Substitutions in a minibinder against a HIT family hydrolase

Target, a HIT family hydrolase: MDVLWAPWRLDYILGPKPDECVFCIPEHTDEDEKRLVLHRGRTCFVIMNKFPYNNGHLMVTPYRHVCCLTELNAEESHECMDLMQRSVAVLQRAFRPHGINAGFNLGEAAGAGIAGHLHFQIVPRWNGDASFMAVFGETHVIPEHLLSTYRRLKPLFEAAE

Starting binder: ERERRERIRRLLRLARRALRAAGFDVDDYDLEAIPREGDALDLEVRMPGFEAPVWEIYIPSDEILERAEERLERR

Computed backbone of the complex, before any changes:
Amino acid sequence: MDVLWAPWRLDYILGPKPDECVFCIPEHTDEDEKRLVLHRGRTCFVIMNKFPYNNGHLMVTPYRHVCCLTELNAEESHECMDLMQRSVAVLQRAFRPHGINAGFNLGEAAGAGIAGHLHFQIVPRWNGDASFMAVFGETHVIPEHLLSTYRRLKPLFEAAE
Amino acid sequence: ERERRERIRRLLRLARRALRAAGFDVDDYDLEAIPREGDALDLEVRMPGFEAPVWEIYIPSDEILERAEERLERR
């Protein structure tokens, strides 16, 4: 039996060393586009997943490097929920998905890709999306696709007014 | 040029078959195959009226198309 696991996850597992946290972003930078940071809140931010299941796979995460949901303070918890709500609205406007998975995986056994820094997953879904993508399995999202999506979503986070 | 057009047609046929096999109403989607350097193609699947595609899929070579066709033929 061939290993039919997610090949796109192999690059993630064998890529940059685990001791470099991709969620510990600089406080000041003009590199938000390069890092795919869509919105910076006071205590939490919104970032695109570089290895998406579907176009528009987003994450909401605190700036603070904490592993456990129980370690979030009240301000972080409130803002993470607000940013999740905002992210859902943006995705509905941009893609009109059939549904949205929203939540988090705590620990590696639950499927967390980076267990040391808490992050909330927001994944747009379409009925049949896995079956469609399986036909074109082993393809990867390329940087140009990520950048194109980033540039379409970024203004929608700014246009909350 | 002629070969590129043929590969584009092949990709679009396969994508429509894949959407139908997955239960989508193909008429609700706009599909576009965009040439890239060499033999590579991008497939964009978009709902009409929306600027962001639902899917963007990089097809580096004909091998991906051959595998897609084989997977669809098992139905």
């Amino acid at each position: 039996m061939d290993v039919l696991w997610a090949p796109w996850r192999l690059d993630y597992i064998l890529g940059p060393k685990p001791d470099e946290c991709v969620f510990c972003i600089p406080e000041h930078t003009d590199e938000d586009e390069k890092r795919l940071v869509l919105h910076r809140g006071r205590t939490c931010f919104v970032i695109m997943n570089k290895f998406p299941y579907n176009n528009g796979h987003l994450m909401v995460t605190p700036y603070r490097h904490v592993c456990c949901l129980t370690e979030l303070n009240a301000e972080e918890s409130h803002e993470c929920m607000d940013l999740m709500q905002r992210s859902v609205a943006v995705l509905q406007r941009a893609f009109r998905p059939h549904g949205i998975n929203a939540g988090f995986n705590l620990g590696e056994a639950a499927g967390a890709g980076i267990a040391g820094h808490l992050h909330f997953q927001i994944v747009p879904r379409w009925n049949g999306d896995a079956s469609f993508m399986a036909v074109f399995g082993e393809t990867h999202v390329i940087p140009e696709h990520l950048l194109s999506t980033y540039r379409r979503l970024k203004p929608l986070f700014e246009a909350a007014e | 040029e002629r070969e590129r057009r043929e590969r584009i047609r092949r990709l679009l046929r396969l994508a429509r078959r894949a959407l139908r096999a997955a239960g989508f109403d193909v008429d609700d989607y706009d599909l576009e195959a965009i040439p890239r350097e060499g033999d590579a193609l991008d497939l964009e699947v978009r709902m009409p009226g929306f600027e962001a595609p639902v899917w963007e899929i990089y097809i580096p070579s004909d091998e991906i198309l051959e595998r897609a066709e084989e997977r669809l033929e098992r139905r």

Every structure and every effect on binding described here is a computed prediction, not a measurement.

1. Problem: What do A18S, L19K, R36K and D42N do together to the starting binder? Solution: The result is expected to be a weaker binder and is set aside. A18 rested against target F132 and V135, which the polar serine only grazes, while K19 still reaches F132. The salt bridge from position 36 to target E144 and the hydrogen bond from 42 to target H145 disappear. The pose also shifts, so no single substitution can be blamed.

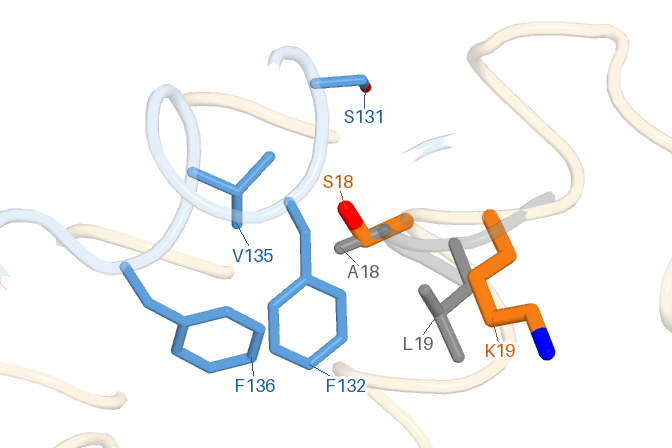
A18S and L19K near target S131, F132, V135 and F136, with the old binder laid onto the new pose, old side chains gray, new ones orange and target residues blue. Only one of the repeated predictions is pictured each time, with dashes for its possible hydrogen bonds; only those that persist from model to model count as bonds in the text.

2. Problem: How does E51Q, in a binder loop, affect the design? Solution: Predicted binding is about the same, and E51 stays. Both residues form a backbone hydrogen bond with target R152, a link that does not require a charged side chain.

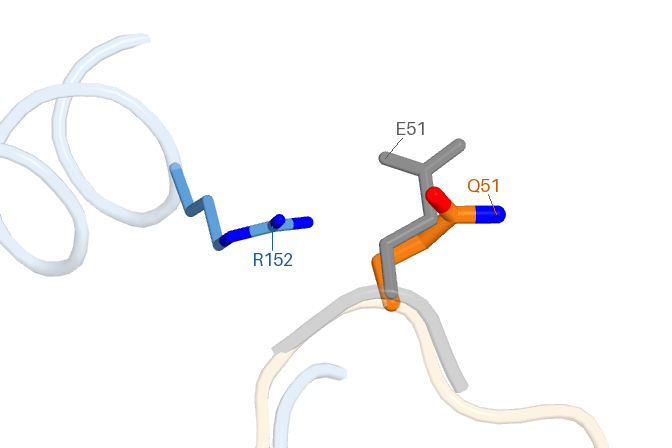
E51Q beside target R152.

3. Problem: What comes of L11M in the binder's first helix? Solution: It is expected to be an equally strong binder, and L11 remains. Leucine and methionine, hydrophobic and similar in size, both lie against target F136.

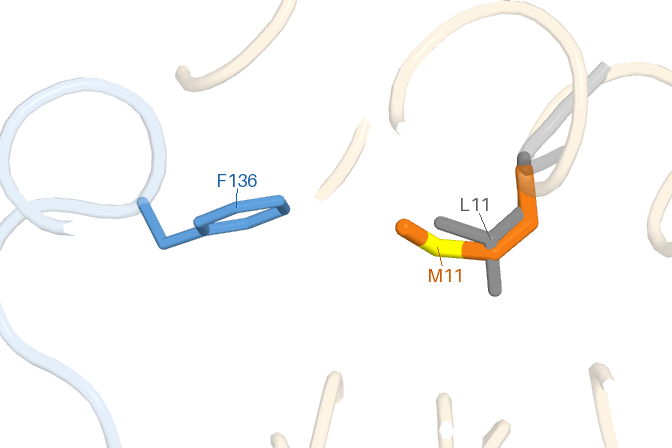
L11M beside target F136.

4. Problem: What happens with E56N in the binder's third strand? Solution: This is expected to be a stronger binder, and it becomes the working design. The shorter, neutral side chain stays against target H145 but trades a hydrogen bond to target T149 for one to target N55. Binder V54 also gains a backbone hydrogen bond with N55, and binder W55 meets target W126, suggesting a better-seated strand.

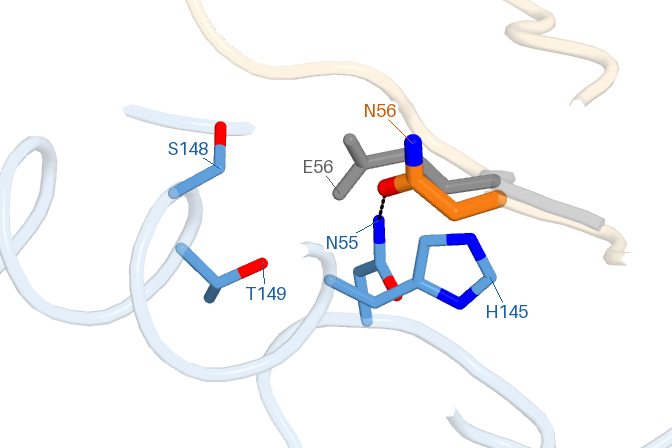
E56N among target N55, H145, S148 and T149.

5. Problem: How does the working design respond to Y29H in a loop? Solution: A weaker binder is expected, so Y29 is kept. The tyrosine only brushes target W126, and histidine has no consistent contact. Elsewhere, binder D42 loses target H145 and binder A52 loses target F95. The tyrosine may support the binder's shape, though its own contacts explain little.

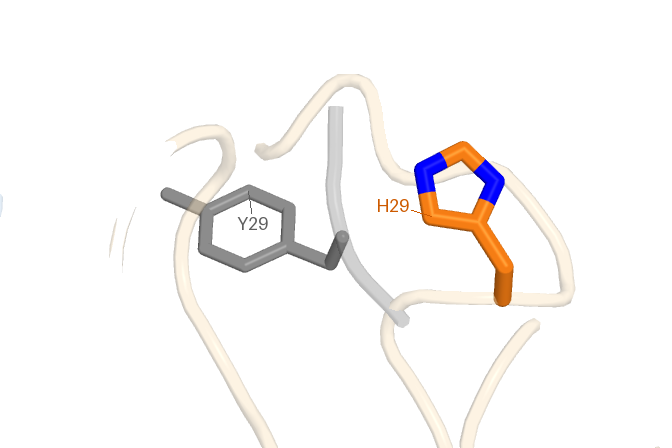
Y29H, with the old binder laid onto the new pose and no target residue close enough to draw.

6. Problem: What is the effect of A22S in the first helix? Solution: The serine version is expected to be a weaker binder and is dropped. Alanine nestles against target G128, S131 and F132. Serine adds hydrogen bonds to S131 and the F132 backbone but loses G128, and binder L14 leaves target F136. The new bonds may not repay the cost of burying a hydroxyl group.

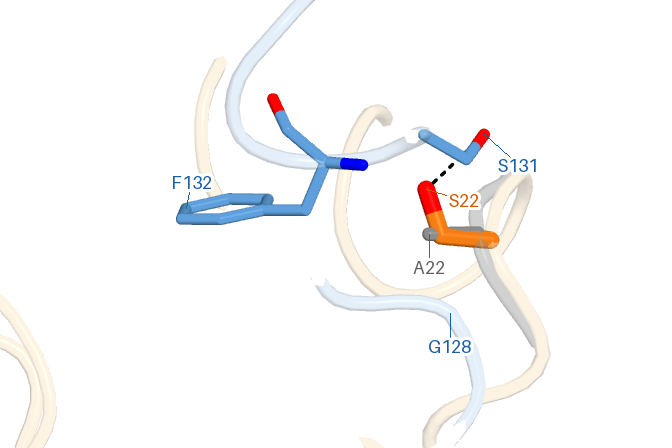
A22S among target G128, S131 and F132.

7. Problem: What does N56S do in the third strand? Solution: It is expected to be a much weaker binder, and N56 stays. Serine gives up the hydrogen bond to target N55 and bonds to target H145, which gains binder E44 as a partner but loses binder D42. Serine may be too small to fill this site without rearranging its neighbours.

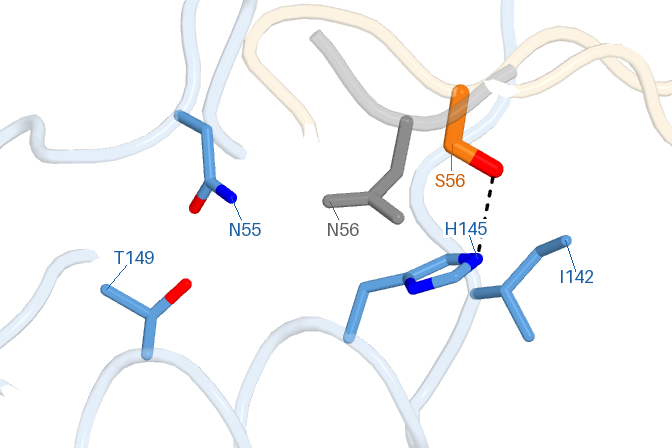
N56S among target N55, I142, H145 and T149.

8. Problem: How does the loop substitution F50M fare? Solution: Predicted strength hardly changes, and the working design keeps F50. Methionine lies against target F95 and R96 just as phenylalanine does, so an aromatic ring seems unnecessary here.

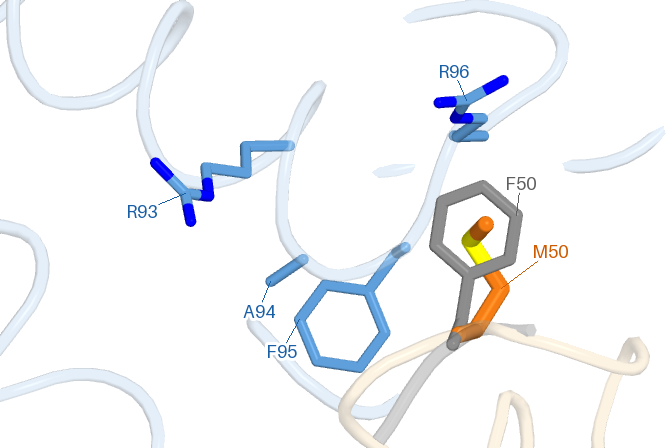
F50M near target R93, A94, F95 and R96.

9. Problem: What follows from M47Q in the same loop? Solution: A stronger binder is expected, and Q47 enters the working design. Methionine only skims target F95, R96 and W126, whereas glutamine settles against R96 and hydrogen-bonds to its backbone. An amide of similar length apparently turns a loose contact into a specific one.

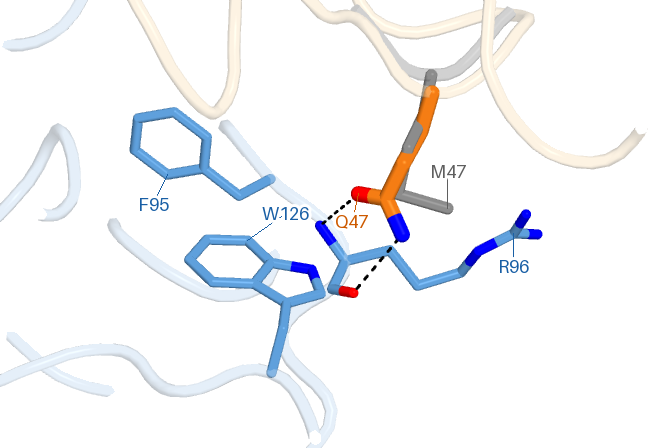
M47Q near target F95, R96 and W126.

10. Problem: What do R4K, F50M, A52L and N56M do in combination? Solution: They are expected to make a stronger binder, and all are carried forward. Alanine 52 reached only target F95, while leucine also reaches target T149, R152 and L153. M56 stays against target H145 without asparagine's bond to target N55, M50 keeps phenylalanine's partners, and position 4 stays off the interface. Binder Q47 now hydrogen-bonds to target W126 and the F95 backbone. Fuller hydrophobic packing at 52 is a plausible cause, but this trial does not isolate it.

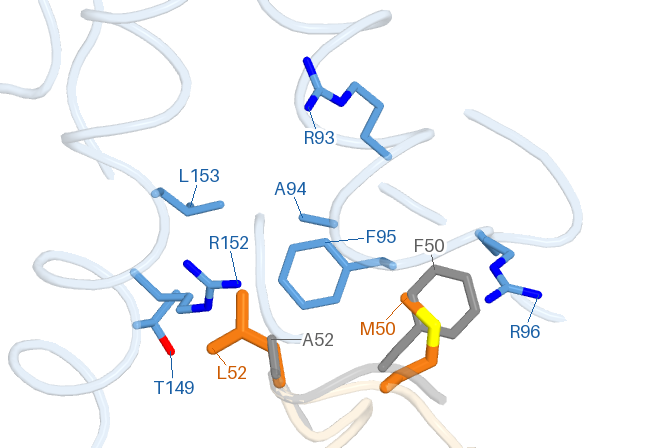
A52L and F50M near target R93, A94, F95, R96, T149, R152 and L153.

11. Problem: What does P48K do in that loop? Solution: The result is expected to be neither a stronger nor a weaker binder, so P48 remains. Neither proline nor lysine holds a contact with the target, which may explain the tolerance.

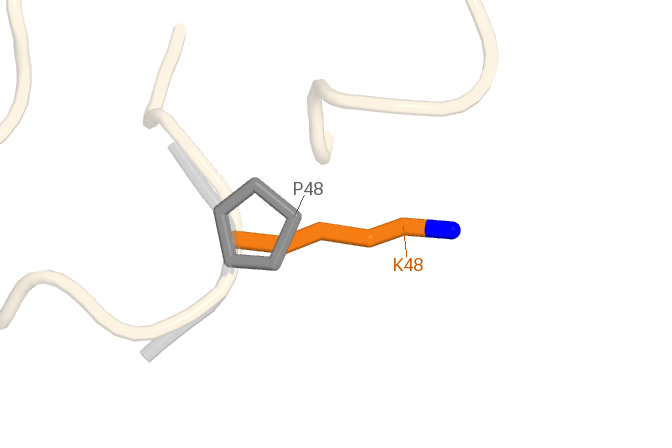
P48K, with no target residue close enough to draw.

12. Problem: How does A15G affect the design? Solution: Binding is predicted to stay about level, and A15 is retained. Both residues merely graze target F132 and F136 from the first helix, so losing the methyl group probably costs little packing.

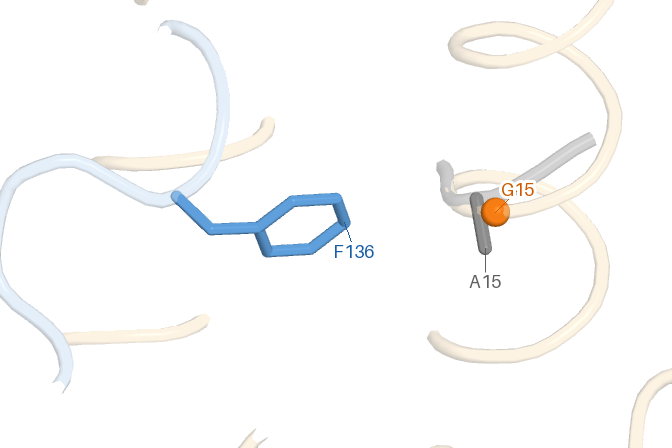
A15G near target F136.

13. Problem: What comes of combining Q47E, V54T, I57Y and R67L? Solution: A much weaker binder is expected, and none is adopted. E47 rests against target R96 but lacks glutamine's hydrogen bonds to target F95 and W126. T54 loses the backbone bond with target N55, the bulkier Y57 loses target M133, and L67 cannot form arginine's salt bridge with target E138. Any of these losses could contribute.

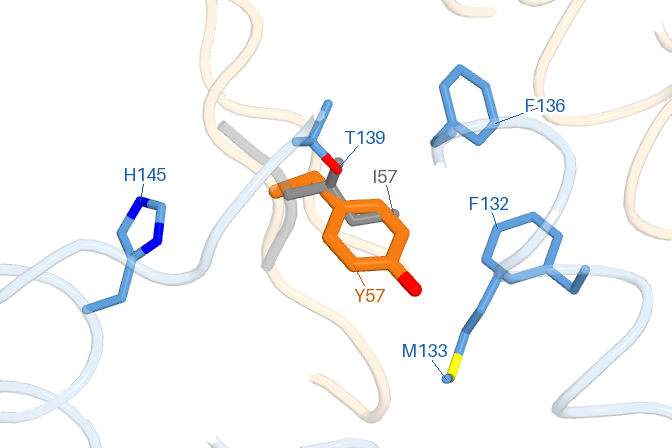
I57Y among target F132, M133, F136, T139 and H145.

14. Problem: What happens with R36V in the first strand? Solution: It is expected to be a weaker binder, so R36 stays. Arginine lies along target I142 and forms a salt bridge with target E144. Valine, short and uncharged, does neither, which likely accounts for the decline, though binder L14 and L43 also lose target F136.

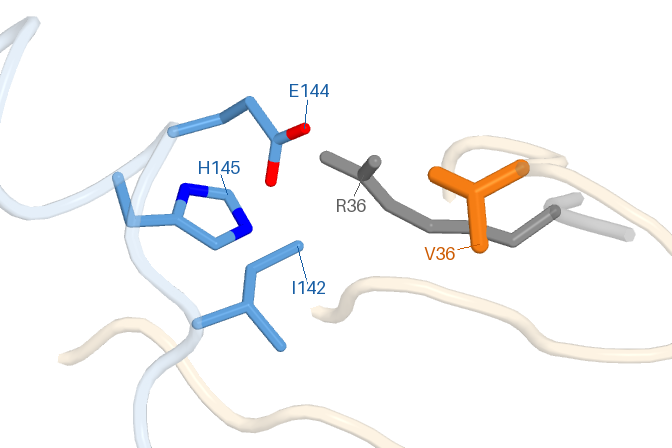
R36V near target I142, E144 and H145.

15. Problem: How do V45I, W55H, I59L and E70R fare together? Solution: This set is expected to give a much weaker binder and is discarded. Binder W55 hydrogen-bonds to target N54 and covers target D129, F132 and M133; the smaller histidine keeps only F132 and M133. The backbone bond between binder V54 and target N55 goes too. I45 meets target F132 more fully, L59 keeps target F136, and position 70 stays clear of the target. Losing the tryptophan is the likeliest cause, but it is not tested alone.

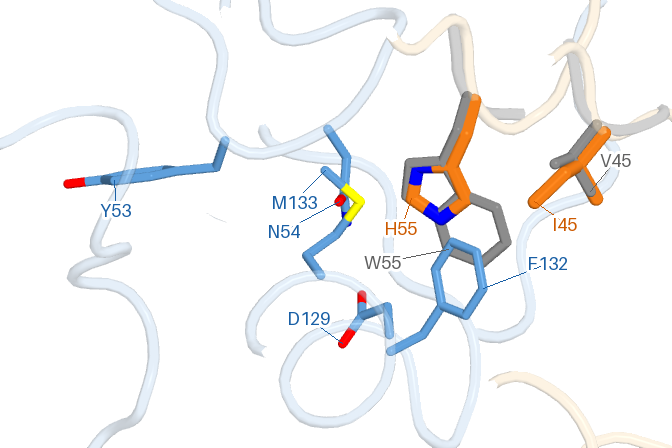
W55H and V45I near target Y53, N54, D129, F132 and M133.

16. Problem: What is the effect of E32R, Q47R, W55F and I57P? Solution: The combination is expected to be a weaker binder, leaving the working design unchanged. F55 keeps tryptophan's packing partners but cannot hydrogen-bond to target N54. Proline, poorly suited to a strand, retains target T139 but loses F132, M133 and F136. R47 bonds to the target's R96 backbone in place of F95 and W126, and position 32 has no lasting contact. The loss cannot be divided among them.

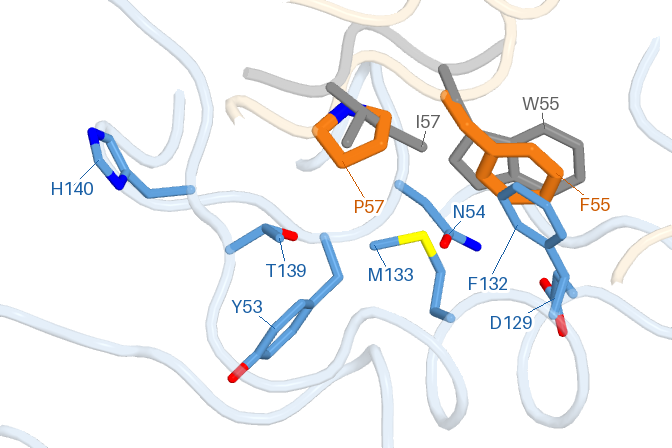
W55F and I57P near target Y53, N54, D129, F132, M133, T139 and H140.

17. Problem: What do A18M, L19V, R36K and I57V do together? Solution: They are expected to yield a much weaker binder and are not kept. M18 keeps target V135 but loses F132, as does binder A22, while V19 adds V135 and F136 to its F132 contact. K36 preserves the salt bridge with target E144 but misses I142, and the shorter V57 loses target M133. Changed side-chain sizes may unsettle the first helix, though no one substitution is singled out.

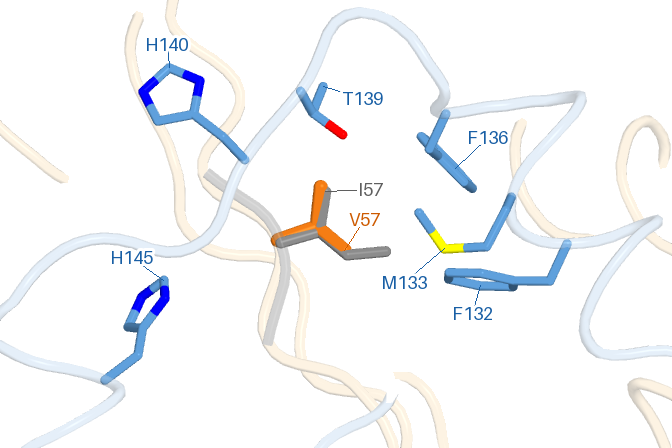
I57V among target F132, M133, F136, T139, H140 and H145.

18. Problem: What does F24Y do in the loop after the first helix? Solution: A much weaker binder is expected, and F24 stays. Phenylalanine sits against target W126, N127 and G128. Tyrosine gains a hydrogen bond to the N127 backbone but loses W126, and binder Q47 loses its bond to target F95. The hydroxyl may pull the ring out of a snug fit.

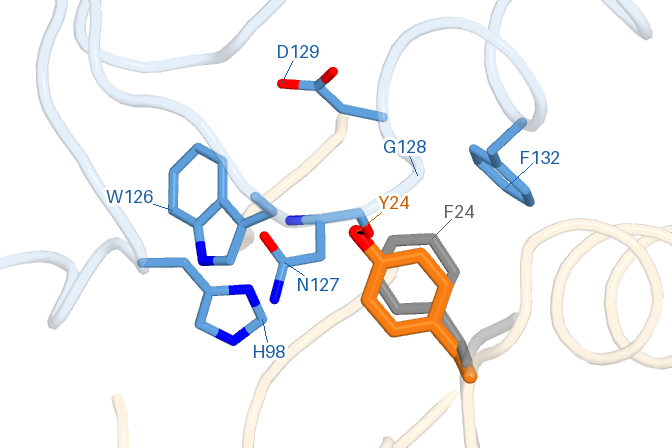
F24Y among target H98, W126, N127, G128, D129 and F132.

The best design overall is that of trial 10. It differs from the start by R4K, M47Q, F50M, A52L and E56M, and is expected to be a much stronger binder, with a confidently predicted interface.

Final binder: EREKRERIRRLLRLARRALRAAGFDVDDYDLEAIPREGDALDLEVRQPGMELPVWMIYIPSDEILERAEERLERR

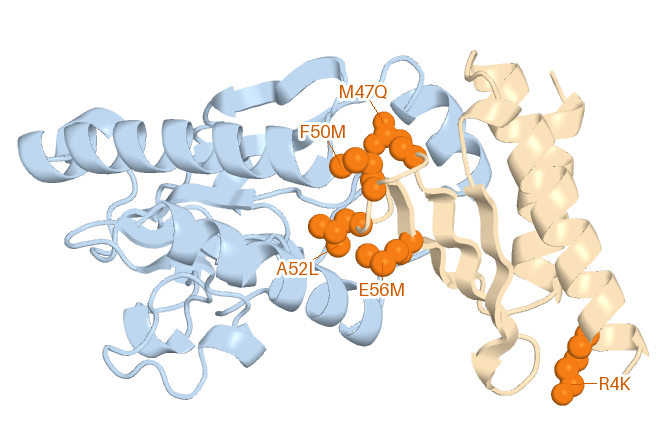
The whole final complex, with the target pale blue, the binder pale orange and the side chains that differ from the start as orange spheres.

The predictions favor hydrophobic cover for the target helix bearing F132, M133, V135 and F136. The binder supplies it with L19, L43, W55, I57 and I59, and with small alanines at 18 and 22. Beside this patch, phenylalanine at 24 suits target W126. The best design also fits leucine 52 between target F95 and L153 and sets methionine 56 against H145. Asparagine also serves at 56, and either phenylalanine or methionine at 50.

Around that core, the predictions favor well-placed polar groups: glutamine at 47 for the target's F95 backbone and W126, and arginine at 36 for E144. The best design also keeps binder D42 on target H145, binder R67 and R71 on target E138, and the hydrogen bonds from binder V54 and W55 to target N55 and N54, respectively.

The predictions argue against serine at 22 or 56, tyrosine at 24, histidine at 29 and valine at 36. Replacing W55 or I57 also looks risky, though that evidence comes only from combined substitutions. Above all, they favor keeping close packing over adding a hydrogen bond that disturbs it.